Side-chain substitutions in a minibinder against an Aspergillus GOLD domain-containing protein

Target sequence: MNFLLFLLVGLLQVVSAARSGTYHCGWSPNDAWITTDADFLADTGIQQYRFSKQTGLHYYDYHIEIQVATTPGPIGGTYYFRDATDSYSLTAILPGYHEVAFDTTDPYIIDVHVVEG

Starting binder sequence: MSIEELMDLSKKVARKIRESLDPKKERVIYSFFDELKKTLTIIIQIKEGDKKRKEEYEFTEEQILALQ

The two are predicted to dock like this:
């Protein structure tokens, strides 16, 4: 009796929580595309990224380019792209090529943080 | 042309737009090329003192070709 009640209470305590994850995207050597690992891909749908800086005649910023796969696909929810000072968010991200630009002077890492829902 | 060539042109158009803006006031913060629709979406952040607002623009394949 106590064993069965213990198992039943254990089953009743299973609670579904919204998924979230944070992944660190470092500087891309030689502007190369970086293939994400399995956990990164499964949690975000991002298959490749490239973090680099863009210089122009009158400006200088950092940007992250991402290739979002159709399989497993992006999660439903919000994607936050963060450096030390700024955070940019995108809702309803779709498979394909995306580029996010940062107005910062010296980011070393861009974090991709996703929150389901 | 191929979808890959169109995507490359879309990046060139986004760069031209970025280079045309005064970064103290306006800058491109996001671009997205949709391979199915063959469209380029651009979001521009506009700085007005301590406030920021965003404007979204969508360019068709014909507009990408015209702006390259």
């Amino acid at each position: 009796m106590n064993f069965l009640l213990f198992l039943l209470v254990g089953l009743l305590q299973v609670v579904s929580a919204a998924r979230s994850g944070t992944y660190h995207c470092g500087w891309s050597p030689n502007d190369a595309w970086i293939t994400t690992d399995a956990d990164f891909l499964a949690d975000t749908g991002i298959q490749q990224y490239r973090f680099s800086k863009q210089t122009g005649l009158h400006y200088y910023d950092y940007h992250i380019e991402i290739q979002v796969a159709t399989t497993p696909g992006p999660i439903g929810g919000t994607y936050y792209f963060r450096d030390a000072t700024d955070s940019y968010s995108l809702t309803a991200i779709l498979p394909g090529y995306h580029e996010v630009a940062f107005d910062t002077t010296d980011p070393y890492i861009i974090d991709v943080h996703v929150v389901e829902g | 042309m191929s979808i890959e060539e169109l995507m490359d042109l879309s990046k060139k158009v986004a760069r031209k737009i970025r280079e045309s803006l005064d970064p103290k006031k306006e800058r491109v913060i996001y671009s997205f090329f949709d391979e199915l629709k063959k469209t380029l979406t651009i979001i521009i952040q506009i700085k007005e003192g301590d406030k920021k607002r965003k404007e979204e623009y969508e360019f068709t394949e014909e507009q990408i070709l015209a702006l390259q």

The target was a GOLD domain-containing protein from Aspergillus, possibly a single domain of it, and the binder had 68 residues. All complexes described here were modelled, and all binding outcomes were predicted from those models, not measured.

The site centred on a target strand running from G96 to F102. The binder's first strand lay alongside it, with I29, S31 and F33 making backbone hydrogen bonds to target A101, E99 and Y97, respectively. Binder Y30 and F32 rested on a patch including target L90, L94 and H98, while the binder's first helix reached target Y97, Q54 and Y59. Each variant was built on the best design so far, called the template, and compared with it. Substitution positions always refer to the binder.

1. The first variant combined R to L at position 18 with R to I at position 27. R18 had made a hydrogen bond to target Q54, a salt bridge with E99 and contact with Y59, while R27 lay against target D103. Predicted affinity decreased sharply, and the starting design remained the template. No reliable pose emerged. Removing positive charges near acidic target residues may have been costly, although neither substitution was tested alone.

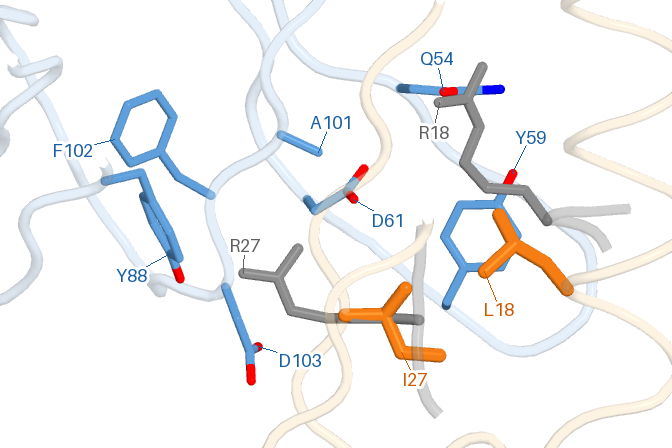
Positions 18 (R to L) and 27 (R to I), overlaid on the template's pose near target Q54, Y59 and D103, with old side chains gray, new ones orange and target residues blue. In every panel, a dashed line is a polar contact in that particular model; the description keeps to bonds found in a majority of the models.

2. Next came Y to T at position 30 and F to Y at position 33. Y30 had touched target L90, H98 and V100 and hydrogen-bonded to H98; F33 paired with target Y97 through its backbone. The modelled interaction got much weaker, and the variant could not be placed with confidence. Threonine is too short to cover what a tyrosine ring covers, a plausible cause, but the hydroxyl added at 33 may also have contributed.

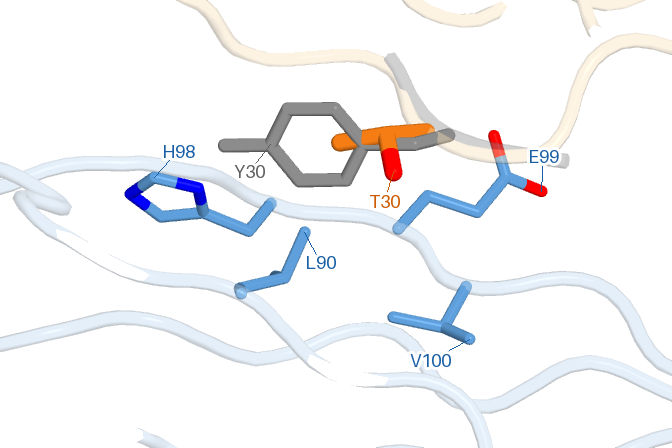
Y to T at position 30, with target L90, H98 and V100.

3. A single substitution, I to R at position 29, replaced a residue that leaned on target Y88 and shared a backbone hydrogen bond with A101. It was predicted to boost binding greatly, and this variant became the template. Arginine kept those contacts and added a salt bridge with target D86 and hydrogen bonds to the backbone of S87 and A101. Binder R27 also gained a bridge to D86, and R18 a hydrogen bond to target H63. Arginine probably suited the spot because its long stem could lie against a ring while its charged tip reached polar partners.

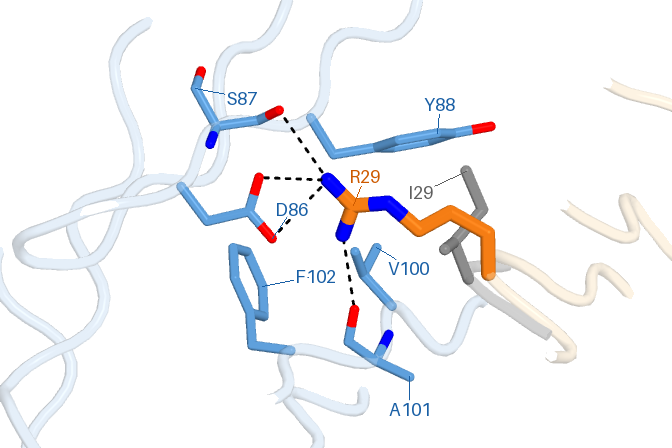
I to R at position 29, with target D86, S87, Y88 and A101.

4. This variant changed R to K at position 15 and Q to E at position 45, neither of which had lasting contact with the target. Predicted affinity increased, and both substitutions were carried forward. The new residues also made no persistent contact, while binder R18 lost its hydrogen bond to target H63 and R27 no longer pressed against D103. The contacts did not explain the gain.

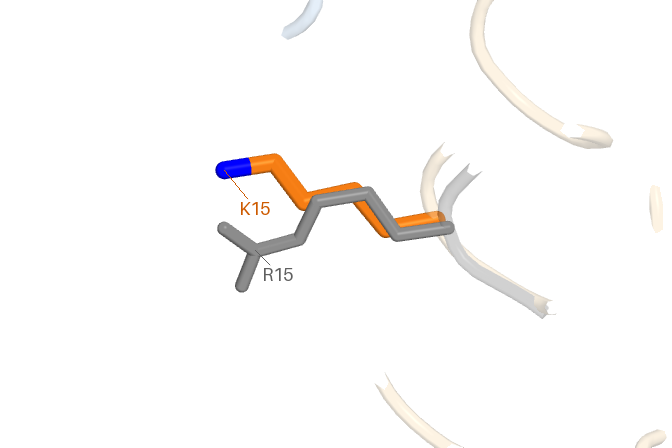
R to K at position 15, with no target residue near enough to draw.

5. The substitution F to W at position 33 enlarged the residue whose backbone paired with target Y97. The modelled interaction got weaker, so phenylalanine stayed. Tryptophan kept the pairing and added contact with Y97, but binder R18 lost touch with target H63, and binder E35 lost a hydrogen bond to target Q67. The bulkier ring may have shifted the fit, giving up more elsewhere than it gained locally.

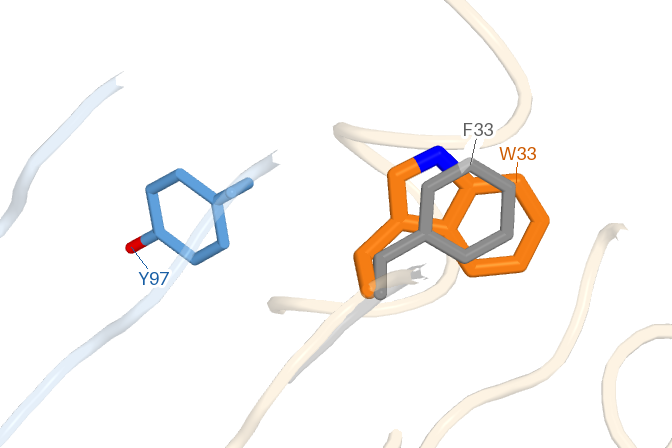
F to W at position 33, beside target Y97.

6. Two lysines were exchanged, K to R at position 11 and K to R at position 54. K11 had rested on target Y97, close to the like charge of R50, and K54 only grazed target Y88. The pair was predicted to diminish binding and was dropped. R11 gained a salt bridge with target E65 and a hydrogen bond to Y97, though it remained near R50, and R54 settled against Y88. Binder E35 lost its hydrogen bond to target Q67. With so much apparently gained, the contacts offered no clear explanation.

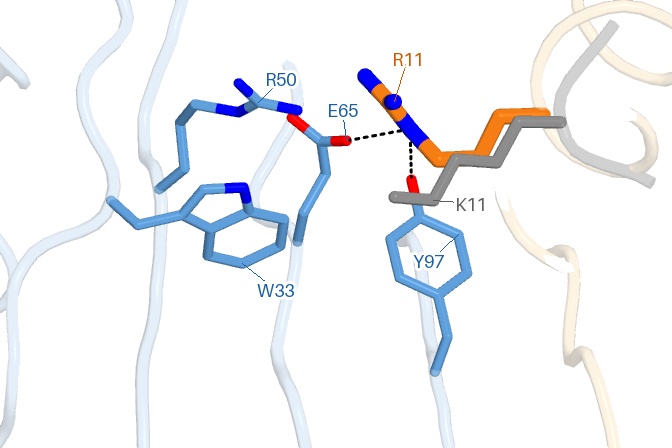
K to R at position 11, with target R50, E65 and Y97.

7. Here R to I at position 29 accompanied E to D at position 35. R29 had bridged to target D86 and contacted Y88 and A101; E35 had hydrogen-bonded to target Q67 and touched G96. Predicted affinity decreased steeply. I29 retained only the Y88 contact and backbone pairing, and the shorter D35 merely brushed target P95. New contacts from binder R27 to target D61 and D103 did not compensate. Given variant 3, losing arginine probably accounted for much of the decline.

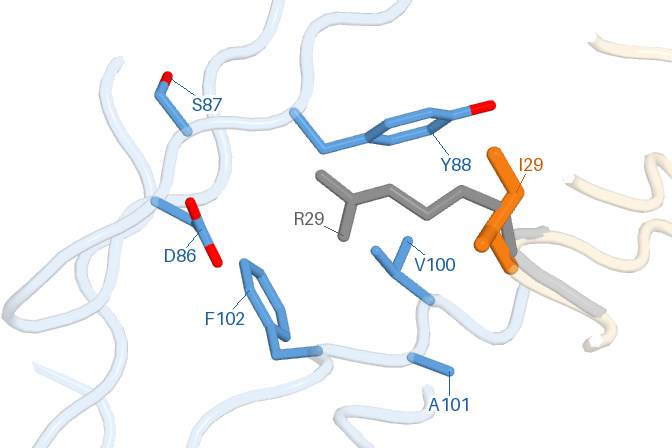
R to I at position 29, with target D86, Y88 and A101.

8. The same R to I at position 29, at the residue bridging to target D86, was paired with M to S at position 7, where methionine lay against target Y97. Again the modelled interaction got far weaker. The D86 bridge disappeared, serine scarcely reached Y97, and binder R18 and R27 lost their contact with target Y59 and bridge to D103, respectively. The missing arginine was a likely cause, with any separate cost of serine unresolved.

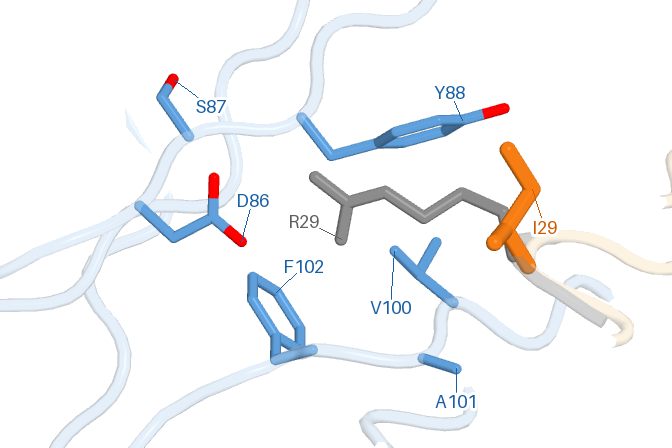
R to I at position 29, near target D86, S87 and Y88.

9. Both helix residues that touched target Y97 were replaced, by M to Q at position 7 and K to Y at position 11. K11 had also been near target R50. The combination was predicted to diminish binding, leaving the template unchanged. Both new residues still touched Y97, and Y11 hydrogen-bonded to target Q54 without the charge repulsion from R50. The contacts did not account for the decline, though glutamine may be a poorer partner for an aromatic ring than the less polar methionine.

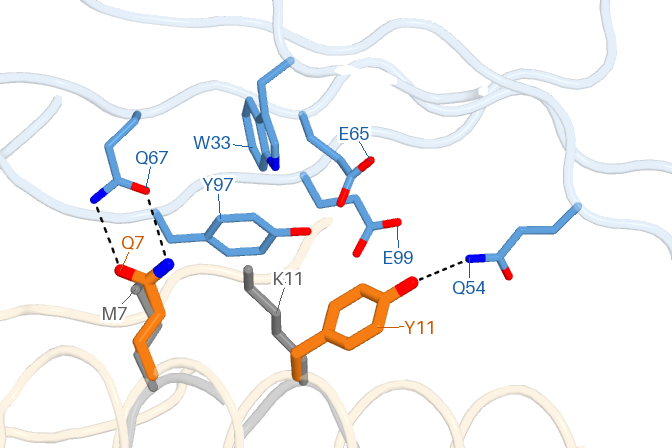
M to Q at position 7 and K to Y at position 11, with target Q54, E65 and Y97.

10. The substitution F to E at position 33 put an acid on the residue paired with the backbone of target Y97. Predicted affinity decreased drastically, and no dependable pose was found. Glutamate can make the same backbone bonds in principle, so the side chain evidently mattered. Together with variant 5, this suggested a need for a nonpolar group of about phenylalanine's size, perhaps to hold the binder's strand in shape.

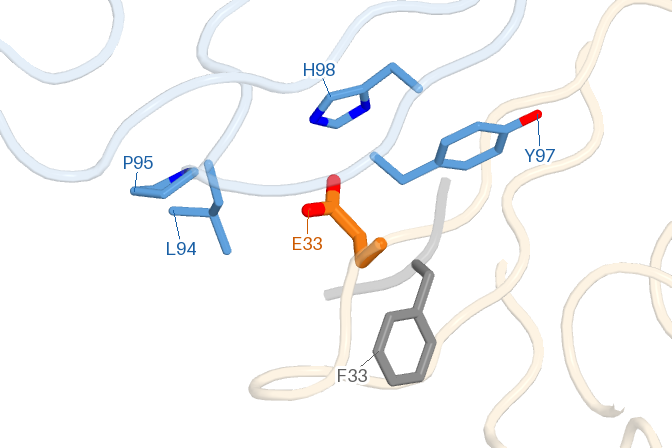
F to E at position 33, with target L94, P95, Y97 and H98.

11. This variant joined R to H at position 27 with F to Q at position 32. R27 had formed a salt bridge with target D103, and F32 had covered target L94, G96 and H98. The modelled interaction got much weaker, and neither substitution was kept. H27 traded the bridge for contact and a hydrogen bond with target Y60, while Q32 touched only H98. Leaving the nonpolar surface around L94 uncovered was a plausible cause, though the pair could not be separated.

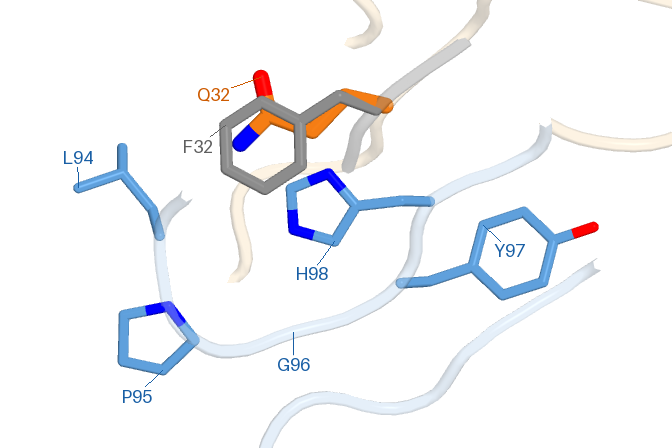
F to Q at position 32, with target L94, G96 and H98.

12. Two neighbours were trimmed, Y to A at position 30 and S to A at position 31. In this template Y30 contacted target Y88, L90 and H98 and hydrogen-bonded to H98, while S31 paired with the backbone of E99. The change was predicted to diminish binding severely. A31 preserved the pairing, but A30 reached only Y88, and binder F32 lost contact with target G96. The missing tyrosine seemed the likelier cause, since the contacts were lost around it.

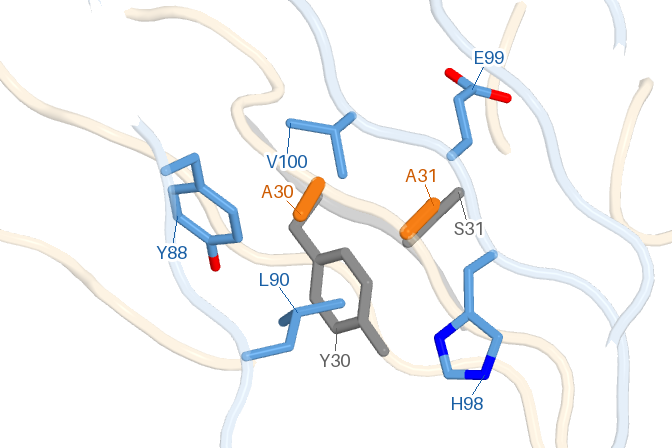
Y to A at position 30 and S to A at position 31, with target Y88, L90, H98 and E99.

13. The substitution R to F at position 29 placed an aromatic ring where arginine had engaged target D86, Y88 and A101. Predicted affinity decreased by a wide margin. Phenylalanine kept the Y88 contact and backbone pairing, just as isoleucine had, but lost the salt bridge and the additional hydrogen bond to A101. This supported the inference that arginine's advantage lay in its charged, hydrogen-bonding tip.

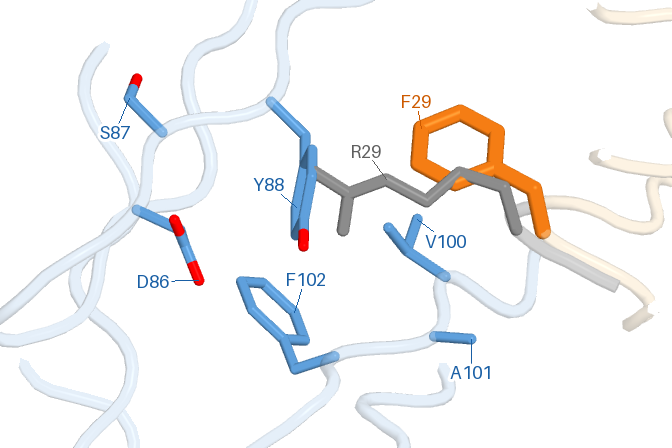
R to F at position 29, with target D86, Y88 and A101.

14. Next, K to H at position 11 was combined with Y to F at position 30. K11 had sat against target Y97 near R50, and Y30 had contacted Y88, L90 and H98, with a hydrogen bond to H98. The modelled interaction got far weaker, with no trustworthy pose. Phenylalanine lacks only tyrosine's hydroxyl, so that group may have mattered, but histidine at 11 could equally have been responsible.

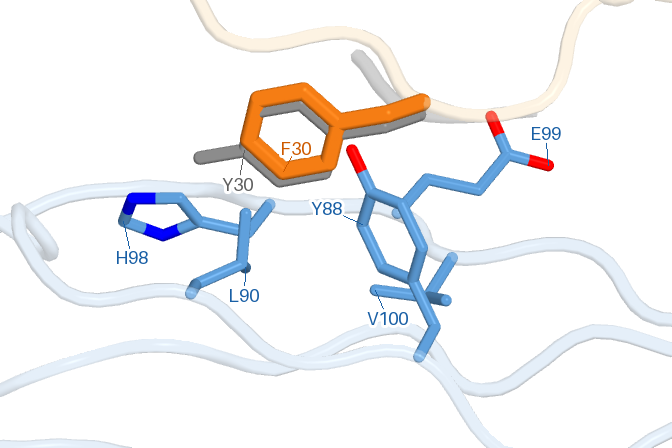
Y to F at position 30, with target Y88, L90 and H98.

15. This variant combined M to Y at position 7 with R to H at position 27. M7 had touched target Y97, and R27 had bridged to target D103. The pair was predicted to boost binding, and it became the new template. Y7 contacted target W33 as well as Y97 and hydrogen-bonded to E65, while H27 lay against target Y60. Binder K11 exchanged its Y97 contact for a salt bridge with E65, R18 and R29 gained contact with target L57 and Y60, respectively, and E35 lost its bond to Q67. Tyrosine plausibly suited this mix of rings and an acid, though the credit belonged to the pair. Histidine's presence here also pointed to glutamine at 32 as the likelier liability in variant 11.

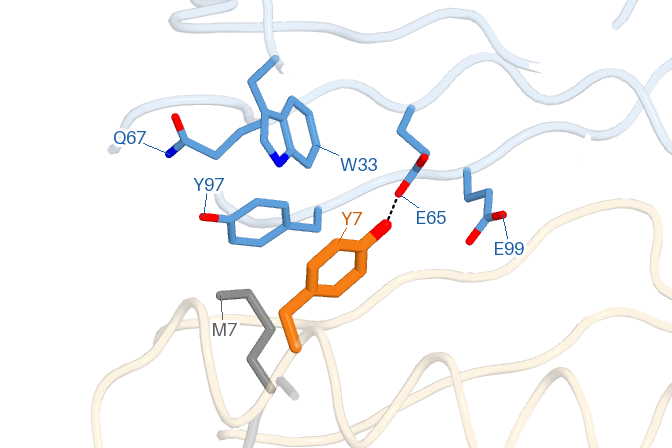
M to Y at position 7, with target W33, E65 and Y97.

16. The substitution K to I at position 52 altered a residue in the binder's third strand that had no sustained target contact. Predicted affinity was essentially unchanged, and the template was retained. Isoleucine did not engage the target either, so the position probably contributed little to the interface.

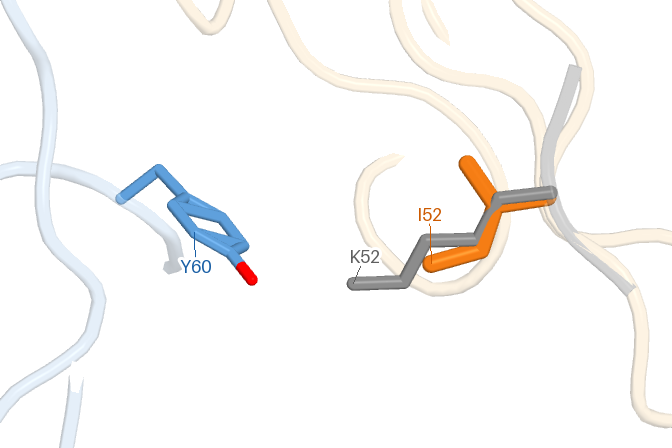
K to I at position 52, with target Y60.

17. Two phenylalanines were introduced, H to F at position 27 and D to F at position 34. H27 had rested on target Y60, and D34 had only skimmed target L94 and P95. The variant was predicted to diminish binding greatly and yielded no convincing pose. Without one the cause stayed uncertain, though aspartate at the strand's end may have helped shape the following loop.

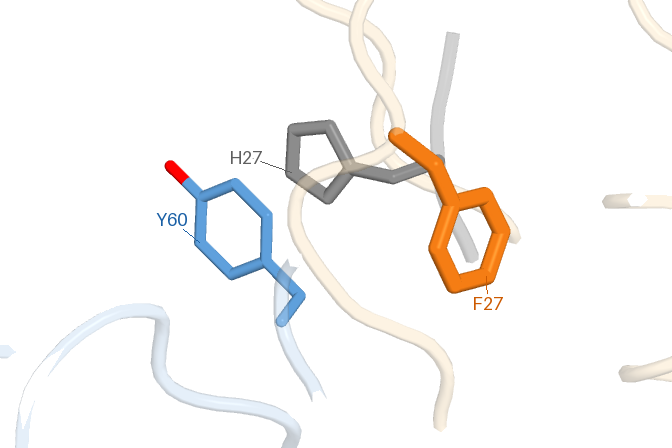
H to F at position 27, overlaid on the template's pose beside target Y60.

18. Here Y to P at position 30 came with D to E at position 34. Y30 had contacted target Y88, L90 and H98, hydrogen-bonding to H98, while D34 lightly touched L94 and P95. Predicted affinity decreased sharply, and the binder could not be reliably positioned. Proline removes the aromatic ring and lacks the backbone NH that strands use for pairing, so it probably disrupted this strand. An effect of the change at 34 could not be excluded.

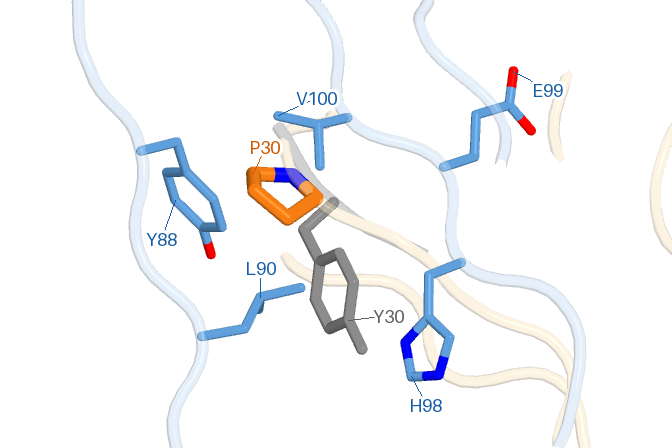
Y to P at position 30, overlaid on the template's pose with target Y88, L90 and H98.

19. Two loop residues were changed, P to Y at position 23 and E to M at position 35. P23 had touched target Y59, and E35 target G96. The modelled interaction stayed about the same, so the template stood. Y23 added contact with target H58 while keeping Y59, and M35 still touched G96. These peripheral positions seemed tolerant, although opposing effects could have cancelled.

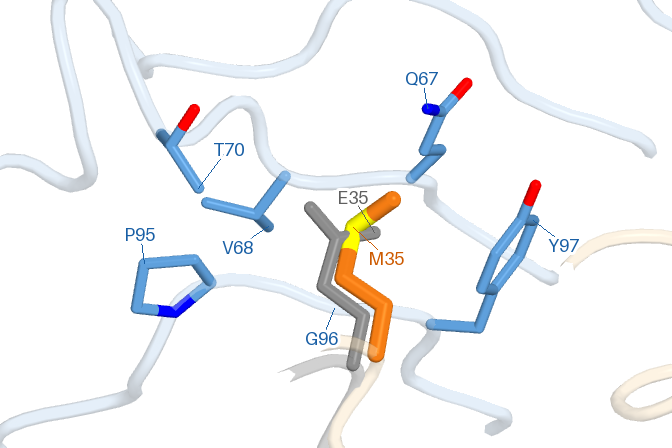
E to M at position 35, with target Q67, P95 and G96.

The best design overall was variant 15. It carried M to Y at position 7, R to K at position 15, R to H at position 27, I to R at position 29 and Q to E at position 45. Its interface was modelled with confidence, and its predicted affinity was far higher than that of the starting design.

Final binder sequence: MSIEELYDLSKKVAKKIRESLDPKKEHVRYSFFDELKKTLTIIIEIKEGDKKRKEEYEFTEEQILALQ

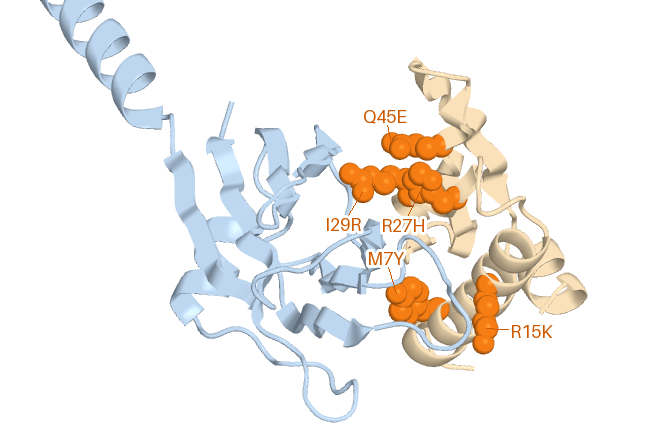
The final complex, with the target pale blue, the binder pale orange and the side chains that differ from the start shown as orange spheres.

For this target, the predictions favored a binder strand, positions 29 to 33, that paired with the backbone of target A101, E99 and Y97. The clearest side-chain preference was arginine at 29, lying along target Y88 and reaching D86; isoleucine and phenylalanine were predicted to bind far more weakly. At 33, phenylalanine was favored over tryptophan and especially glutamate. The models also favored tyrosine at 30, over target L90 and H98, and phenylalanine at 32, over L94, G96 and H98, although those positions were only changed alongside others.

Around that strand, the predictions favored tyrosine at 7, against target W33, Y97 and E65, together with histidine at 27, against Y60. They supported keeping lysine at 11 and, more tentatively, arginine at 18 and aspartate at 34. Lysine at 15 with glutamate at 45 was favored for no visible reason, while positions 23, 35 and 52 appeared to allow some freedom. The changes the predictions argued against most were removing the charge at 29, stripping the aromatic rings from 30, 32 or 33, and placing proline in the pairing strand.